The target is a ricin B lectin domain-containing protein from Bacteroidota.

Target sequence: MKKIFLVLLLITLFNCSNDSEAVSQIINEEKNEIENVEVYLINNLNDSRGFCIDIKGSKQNANVNSGLQGHSCYSYQGQISVDQGFDKSKINENQFYITFFKVCMEAQNIQESSSLLLNQCNQSEKQKFVLKANGNIVVESDPNLCLTVSTNFKEGGGGNPVHLIRDLTLQNCNENNSDFQKWGTRKIN

Starting binder sequence: MSDLRDELDYDALDRFEEADERSEDAGSEPYESLRRAVRLIRRLAARGGATEAEAQEVRRLLFLALDDSDHGSPHGQAREAIARVLLSV

Co-folded model of the target and the binder:
Amino acid sequence: MKKIFLVLLLITLFNCSNDSEAVSQIINEEKNEIENVEVYLINNLNDSRGFCIDIKGSKQNANVNSGLQGHSCYSYQGQISVDQGFDKSKINENQFYITFFKVCMEAQNIQESSSLLLNQCNQSEKQKFVLKANGNIVVESDPNLCLTVSTNFKEGGGGNPVHLIRDLTLQNCNENNSDFQKWGTRKIN
Amino acid sequence: MSDLRDELDYDALDRFEEADERSEDAGSEPYESLRRAVRLIRRLAARGGATEAEAQEVRRLLFLALDDSDHGSPHGQAREAIARVLLSV
Repeated sequence: MKKIFLVLLLITLFNCSNDSEAVSQIINEEKNEIENVEVYLINNLNDSRGFCIDIKGSKQNANVNSGLQGHSCYSYQGQISVDQGFDKSKINENQFYITFFKVCMEAQNIQESSSLLLNQCNQSEKQKFVLKANGNIVVESDPNLCLTVSTNFKEGGGGNPVHLIRDLTLQNCNENNSDFQKWGTRKIN
Repeated sequence: MSDLRDELDYDALDRFEEADERSEDAGSEPYESLRRAVRLIRRLAARGGATEAEAQEVRRLLFLALDDSDHGSPHGQAREAIARVLLSV
């Protein structure tokens, strides 16, 4: 059992050490990598970088009720921003989990025009969303409510060209609004 | 996260601190969470590691430091450097 013992020993020992290289070697055949993805609007609208679901900035001591918004995707800079990175496997489980911050997308209310918040992950209906094959992201308990970016936009604080920001809300699903309600996921490289 | 010292991009932190010192807003509220994150991660790196609770506190400070700043700015680069080292361990 030398090979199995060695794998278990290395996992145990290197889980207590600083070098993840050995841990990667132990489990490299079953590489347990989190697939980090952007959740992007399929129609780029007025930004060739596209729009992604993004954590709103807070310049003050927030009550951690930071919301979500549509924002120019950061992937054009070569990597997914920690503010726009979701765990793909969690999306397949109807949970929009931001990998780095370990928080979940949550509807403020399950109704039209609701804001999207970030909170500690739980099993509430407010945190269950389905990315459908047609591109709609709907509330699981009320599939007529779609994640929707606003038709209006504003300029962000950075970027060249400047980044664009759109409000993100729940709205009734309507194919006449598909440009604002159709989403995909993608990774870099 | 055993040896933050080897993984932390100190140059990014130095560039942020230099830019922050030149700012007439030194000590200002908008970036205080990022300043605290930089100070904390430097102490953890000097000590040679972080507990889970300490890593969580750094993550909380980065969350509070959210804004629309360009990732290419000294502020964005420092925030990303801290985030990368936490992901690598």

All structures and binding outcomes described here were computed rather than measured.

## Round 1: positions 63 and 66

The starting binder, the first template, received phenylalanine 63 to leucine and leucine 66 to isoleucine. Phe63 had nestled against target Ile55, Phe101 and Leu118, and loop residue Leu66 against target Ile55 and Gly57. The pair produced a large loss in predicted binding. The variant could not be placed reliably, leaving the cause unresolved.

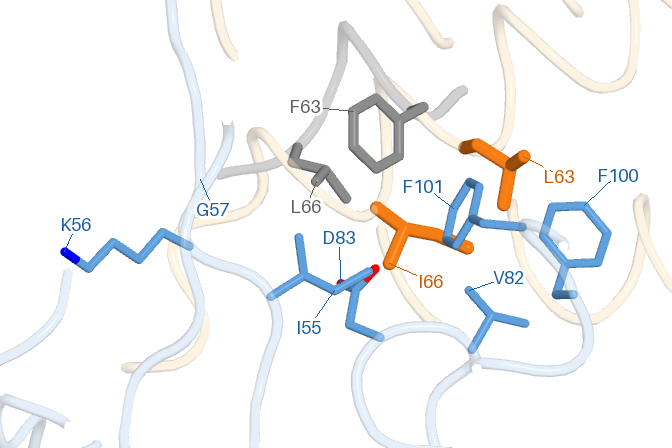
Phenylalanine 63 to leucine and leucine 66 to isoleucine, overlaid on the template's pose near target Ile55, Gly57 and Phe101, with old side chains gray, new ones orange and target residues blue. Dashes in these pictures mark polar contacts in a single prediction; the text follows the consensus of the predictions, so the two can differ.

## Round 2: position 56

Glutamine 56 to aspartate changed a helix 3 residue with no stable target contact. Taken on its own, it appeared to favor predicted binding, and it entered the template. Asp56 formed a salt bridge with target Lys102, the likely source of the gain, while binder Leu66 picked up contact with target Asp83.

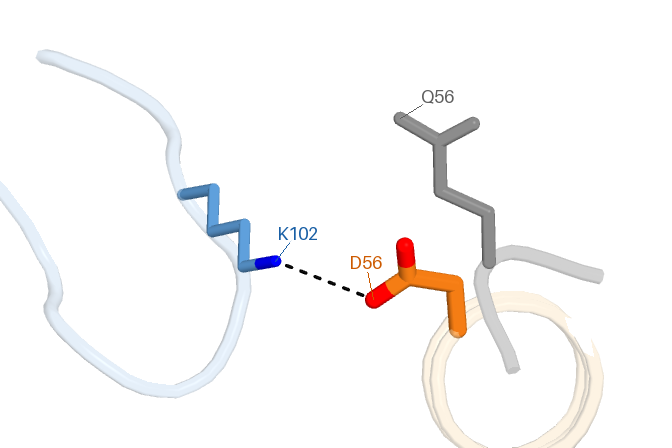
Glutamine 56 to aspartate, with target Lys102.

## Round 3: positions 68 and 71

Aspartate 68 to histidine accompanied histidine 71 to asparagine in the binder's loop. Asp68 had hydrogen-bonded to target Gln69 and the backbones of Gly57 and Gly157, and binder His71 to target Tyr74. The verdict was reduced predicted binding. The binder shifted, His68 found no steady partner, and Asn71 bonded to target Gln77. Losing the original hydrogen bonds probably mattered, though neither mutation was isolated.

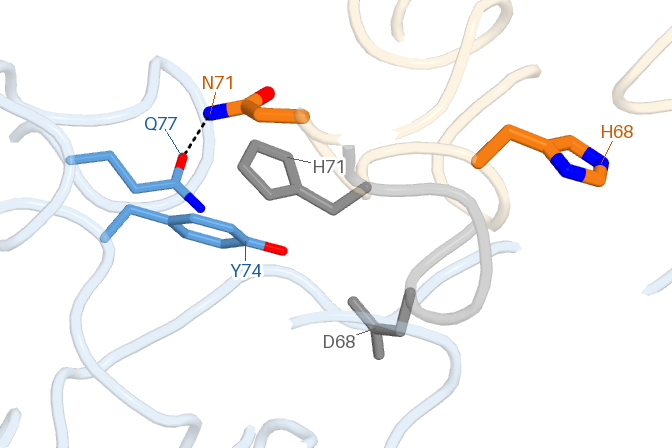
Aspartate 68 to histidine and histidine 71 to asparagine near target Tyr74 and Gln77, with the template overlaid on the new pose.

## Round 4: position 66

Leucine 66 to proline replaced a side chain resting against target Ile55, Gly57 and Asp83. This variant's modelled binding was far weaker than the template's. Pro66 made no lasting contact, the binder moved, and its Asp68 lost the bond to target Gly57. Proline probably lacked leucine's reach and may also have distorted the loop.

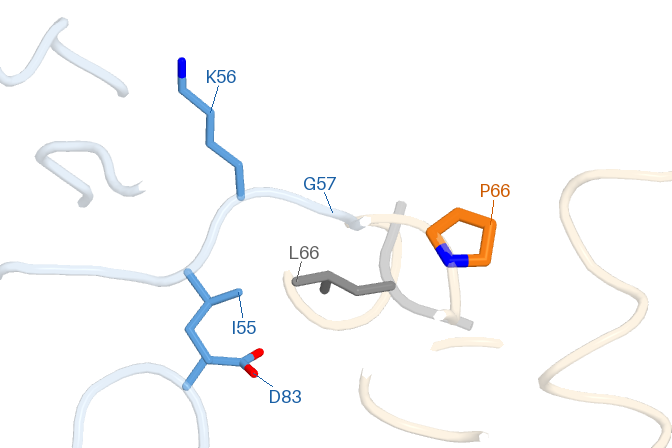
Leucine 66 to proline, with target Ile55, Gly57 and Asp83.

## Round 5: positions 67 and 79

Aspartate 67 to threonine was paired with arginine 79 to aspartate. Asp67 had grazed target Lys59, while Arg79, on helix 4, had formed a salt bridge with target Asp83. Introduced into the template, the mutations produced a steep loss in predicted binding. No dependable complex emerged. Setting a negative charge opposite target Asp83 plausibly caused repulsion, but Thr67 may have contributed.

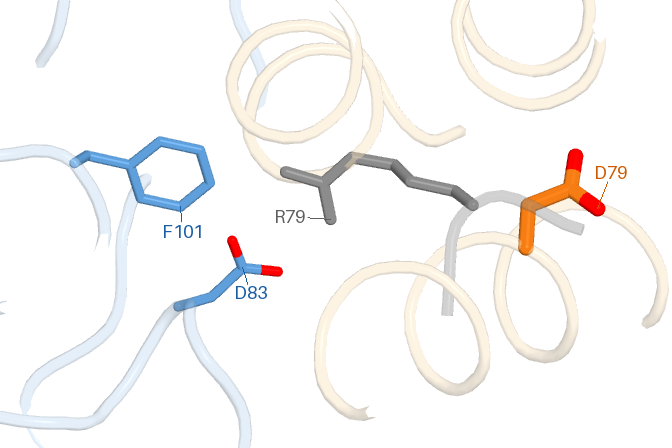
Arginine 79 to aspartate, overlaid on the template's pose near target Asp83 and Phe101.

## Round 6: position 66

Leucine 66 to phenylalanine put an aromatic ring where leucine had met target Ile55, Gly57 and Asp83. By itself, it appeared to strongly disfavor modelled binding. Phe66 only brushed target Ser58, and binder Asp68 again lost its bond to target Gly57. The site seemed to demand a particular shape as well as hydrophobicity.

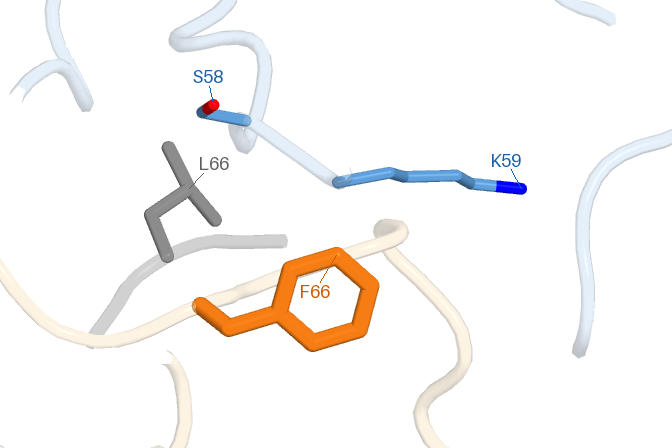
Leucine 66 to phenylalanine near target Ser58 and Lys59, with the template overlaid on the new pose.

## Round 7: positions 63 and 71

Phenylalanine 63 to valine came with histidine 71 to phenylalanine. Phe63 had contacted target Ile55, Ser66, Phe101 and Leu118, and binder His71 had bonded to target Tyr74. The verdict was sharply reduced predicted binding. In a shifted complex, Val63 packed only against target Phe101 and made a backbone bond to target Ser58. Phe71 lay against target Tyr74, Gln77, Gln79 and Ser81. Valine may have been too short, or the loss of a polar side chain at 71 costly.

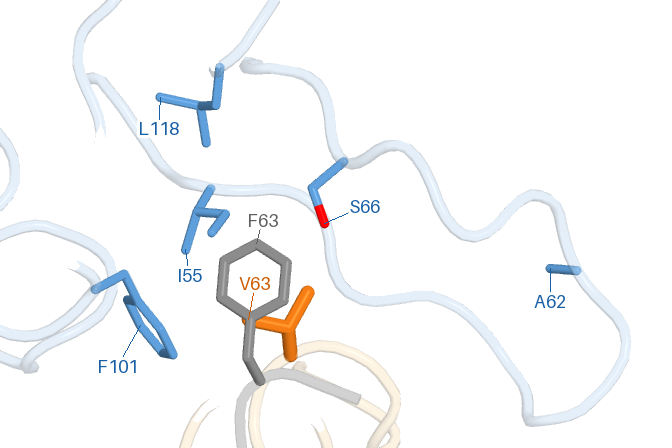
Phenylalanine 63 to valine, with target Ile55, Ser66, Phe101 and Leu118.

## Round 8: positions 66 and 87

Leucine 66 to serine and leucine 87 to alanine altered the loop's contact with target Ile55, Gly57 and Asp83 and helix 4's contact with target Val82 and Phe100. Computed binding was much weaker than the template's. The binder shifted, with Ser66 making a backbone bond to target Ser58 and Ala87 retaining only target Phe100. Both smaller residues probably buried less nonpolar surface.

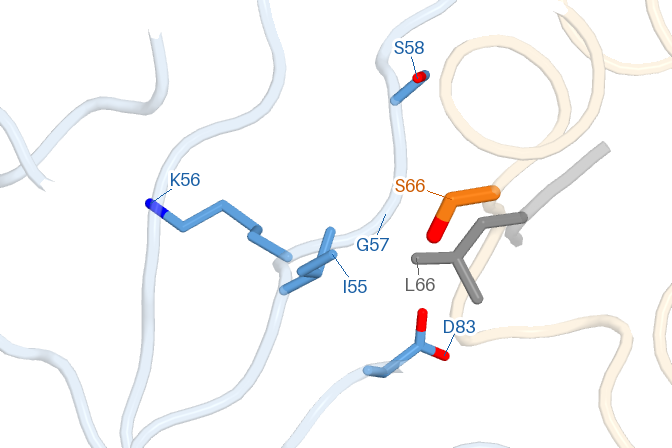
Leucine 66 to serine, with target Ile55, Gly57, Ser58 and Asp83.

## Round 9: positions 69 and 80

Serine 69 to threonine and glutamate 80 to valine changed residues that had skimmed target Gly157 and Gln79, respectively. Together they produced a large loss in predicted binding. No reliable placement was found, and such light original contacts did not explain the result.

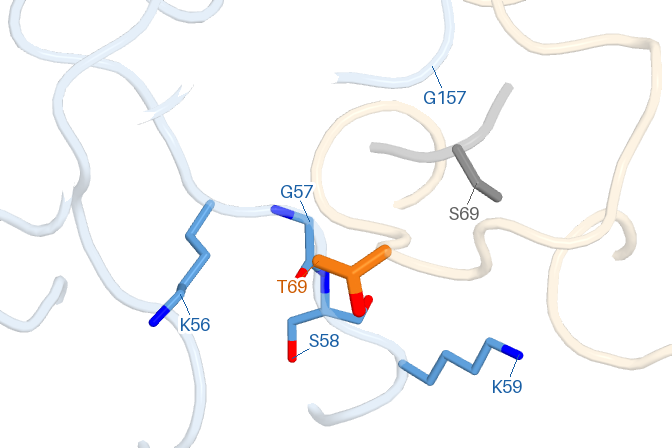
Serine 69 to threonine, overlaid on the template's pose near target Lys59 and Gly157.

## Round 10: position 87

Leucine 87 to tyrosine enlarged the side chain lying against target Val82 and Phe100. Alone, it appeared to disfavor predicted binding heavily. The resulting complex was too uncertain to read, but the rigid, polar-tipped ring may have fitted this nonpolar patch poorly.

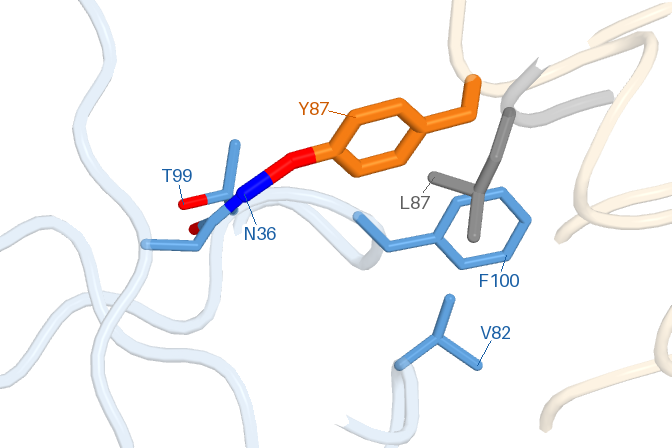
Leucine 87 to tyrosine, with target Val82 and Phe100.

## Round 11: positions 69 and 71

Serine 69 to aspartate joined histidine 71 to aspartate. Ser69 had grazed target Gly157, and binder His71 had leaned on and bonded to target Tyr74. The verdict was greatly improved predicted binding, and this variant became the template. Asp71 hydrogen-bonded to both Tyr74 and His163 of the target and touched its Gly158, while Asp69 only brushed target Lys59 and Gly157. The carboxylate at 71 probably suited these hydrogen-bond donors, although attraction between Asp69 and the lysine could also have helped.

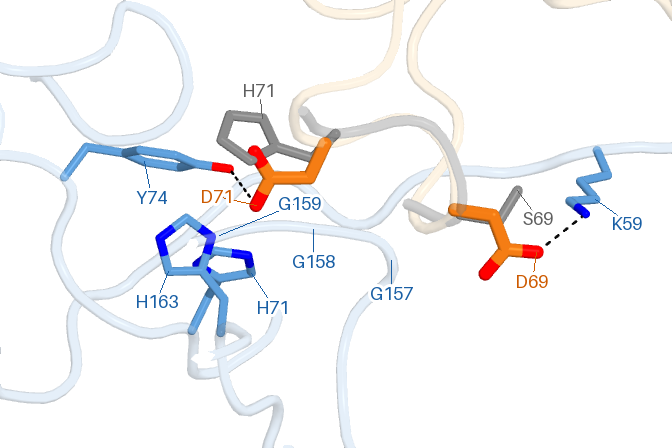
Histidine 71 to aspartate and serine 69 to aspartate, with target Lys59, Tyr74, Gly158 and His163.

## Round 12: position 87

Leucine 87 to aspartate placed a charge where leucine had covered target Val82 and Phe100. This variant was predicted to bind far more weakly than the new template. Asp87 held no stable contact and the binder shifted, probably because a short, charged side chain could not replace leucine's nonpolar packing.

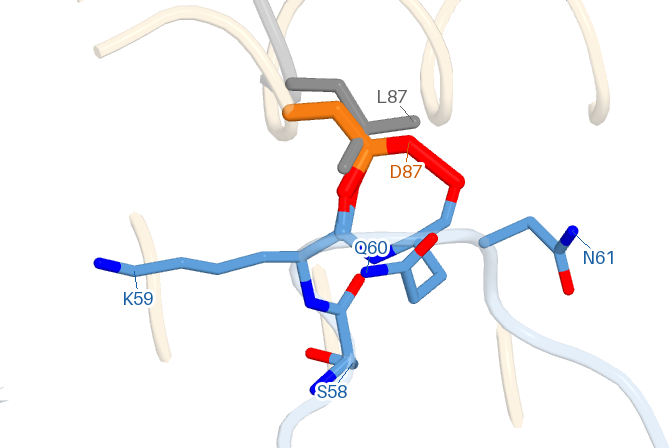
Leucine 87 to aspartate, with target Ser58, Lys59, Gln60 and Asn61 and the template overlaid on the new pose.

## Round 13: positions 63 and 71

Phenylalanine 63 to leucine was combined with aspartate 71 to glutamate. Phe63 had touched target Ile55, Ser66, Phe101 and Leu118, and Asp71 had bonded to target Tyr74 and His163. The pair produced a gain in predicted binding and was carried forward. Leu63 kept target Ile55 and Phe101, while Glu71 preserved both bonds and added one to the target's own His71. Glutamate's extra reach plausibly helped, though it was not tested alone. Leucine's acceptance at 63 also suggested that Ile66 had been the problem in round 1.

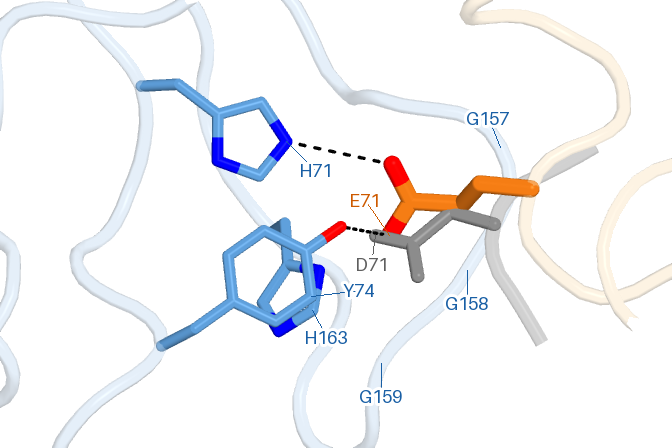
Aspartate 71 to glutamate, with target His71, Tyr74 and His163.

## Round 14: positions 67 and 69

Aspartate 67 to glutamate accompanied aspartate 69 to threonine. Asp67 had by now formed a salt bridge with target Lys59, which Asp69 lightly touched. Taken together, the mutations appeared to strongly disfavor computed binding. Neither new residue held a contact, and the shifted binder also lost the links from its Asp25 to target Lys59 and its Asp68 to target Gly57. Side-chain length at 67 may have mattered, or branched threonine, also present in round 9, may have strained the loop.

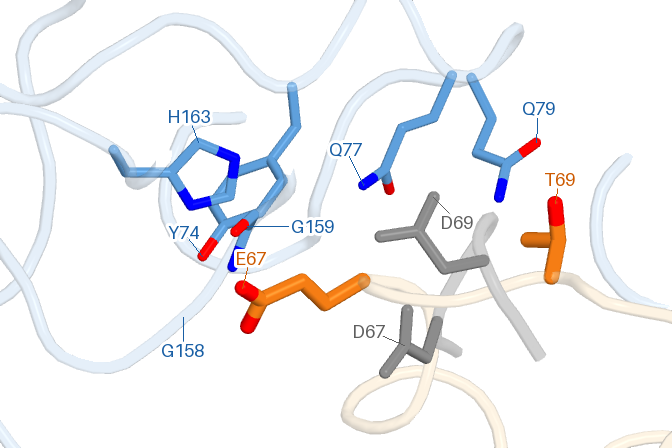
Aspartate 67 to glutamate and aspartate 69 to threonine, with target Tyr74, Gln77 and His163 and the template overlaid on the new pose.

## Round 15: positions 71 and 88

Glutamate 71 to aspartate came with serine 88 to glycine. Glu71 had bonded to target His71, Tyr74 and His163, whereas Ser88 had no steady partner. The verdict was greatly reduced predicted binding, with no trustworthy complex to inspect. Aspartate had served in round 11, so shorter reach seemed an incomplete explanation; glycine may also have loosened the end of helix 4.

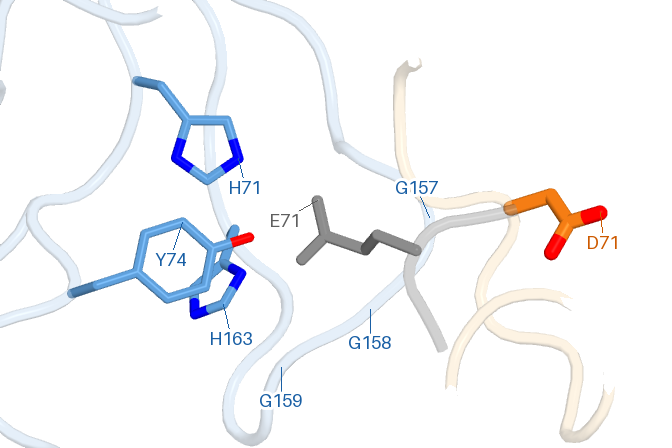
Glutamate 71 to aspartate, overlaid on the template's pose near target His71, Tyr74 and His163.

## What the predictions favored

The best design was the round 13 variant, predicted to bind far better than the start and differing from it by Asp56, Leu63, Asp69 and Glu71.

Final binder sequence: MSDLRDELDYDALDRFEEADERSEDAGSEPYESLRRAVRLIRRLAARGGATEAEADEVRRLLLLALDDDDEGSPHGQAREAIARVLLSV

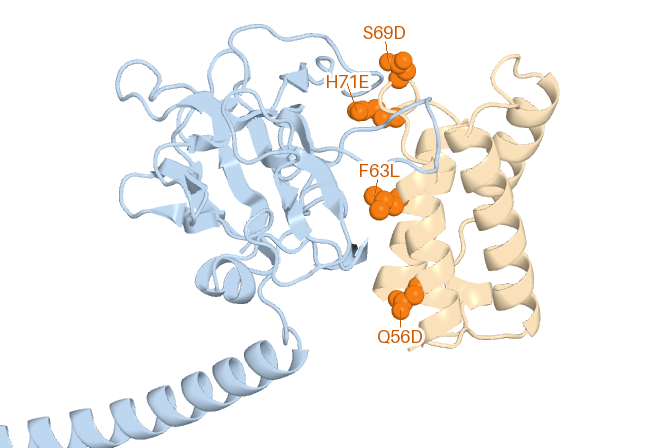
The final complex, with the target pale blue, the binder pale orange and side chains that differ from the start as orange spheres.

The predictions favored a closely fitted nonpolar center: binder Leu66 against target Ile55 and Gly57, leucine or phenylalanine at 63 against target Ile55 and Phe101, and Leu87 against target Val82 and Phe100. Binder Leu62, Ala83 and Leu86 also surrounded target Phe100 but were never varied.

Around that center, they favored complementary charges, with binder Asp56, Asp67 and Arg79 facing target Lys102, Lys59 and Asp83, respectively. The preferred loop was acidic, carrying Asp69, an Asp68 bonded to target Gly57, Gln69 and Gly157, and a Glu71 reaching target His71, Tyr74 and His163.

The clearest things to avoid were proline or phenylalanine at binder position 66 and tyrosine or aspartate at 87. Paired mutations argued, less directly, against valine at 63, threonine at 69, charge reversal at 79, and replacing Asp67 or Asp68.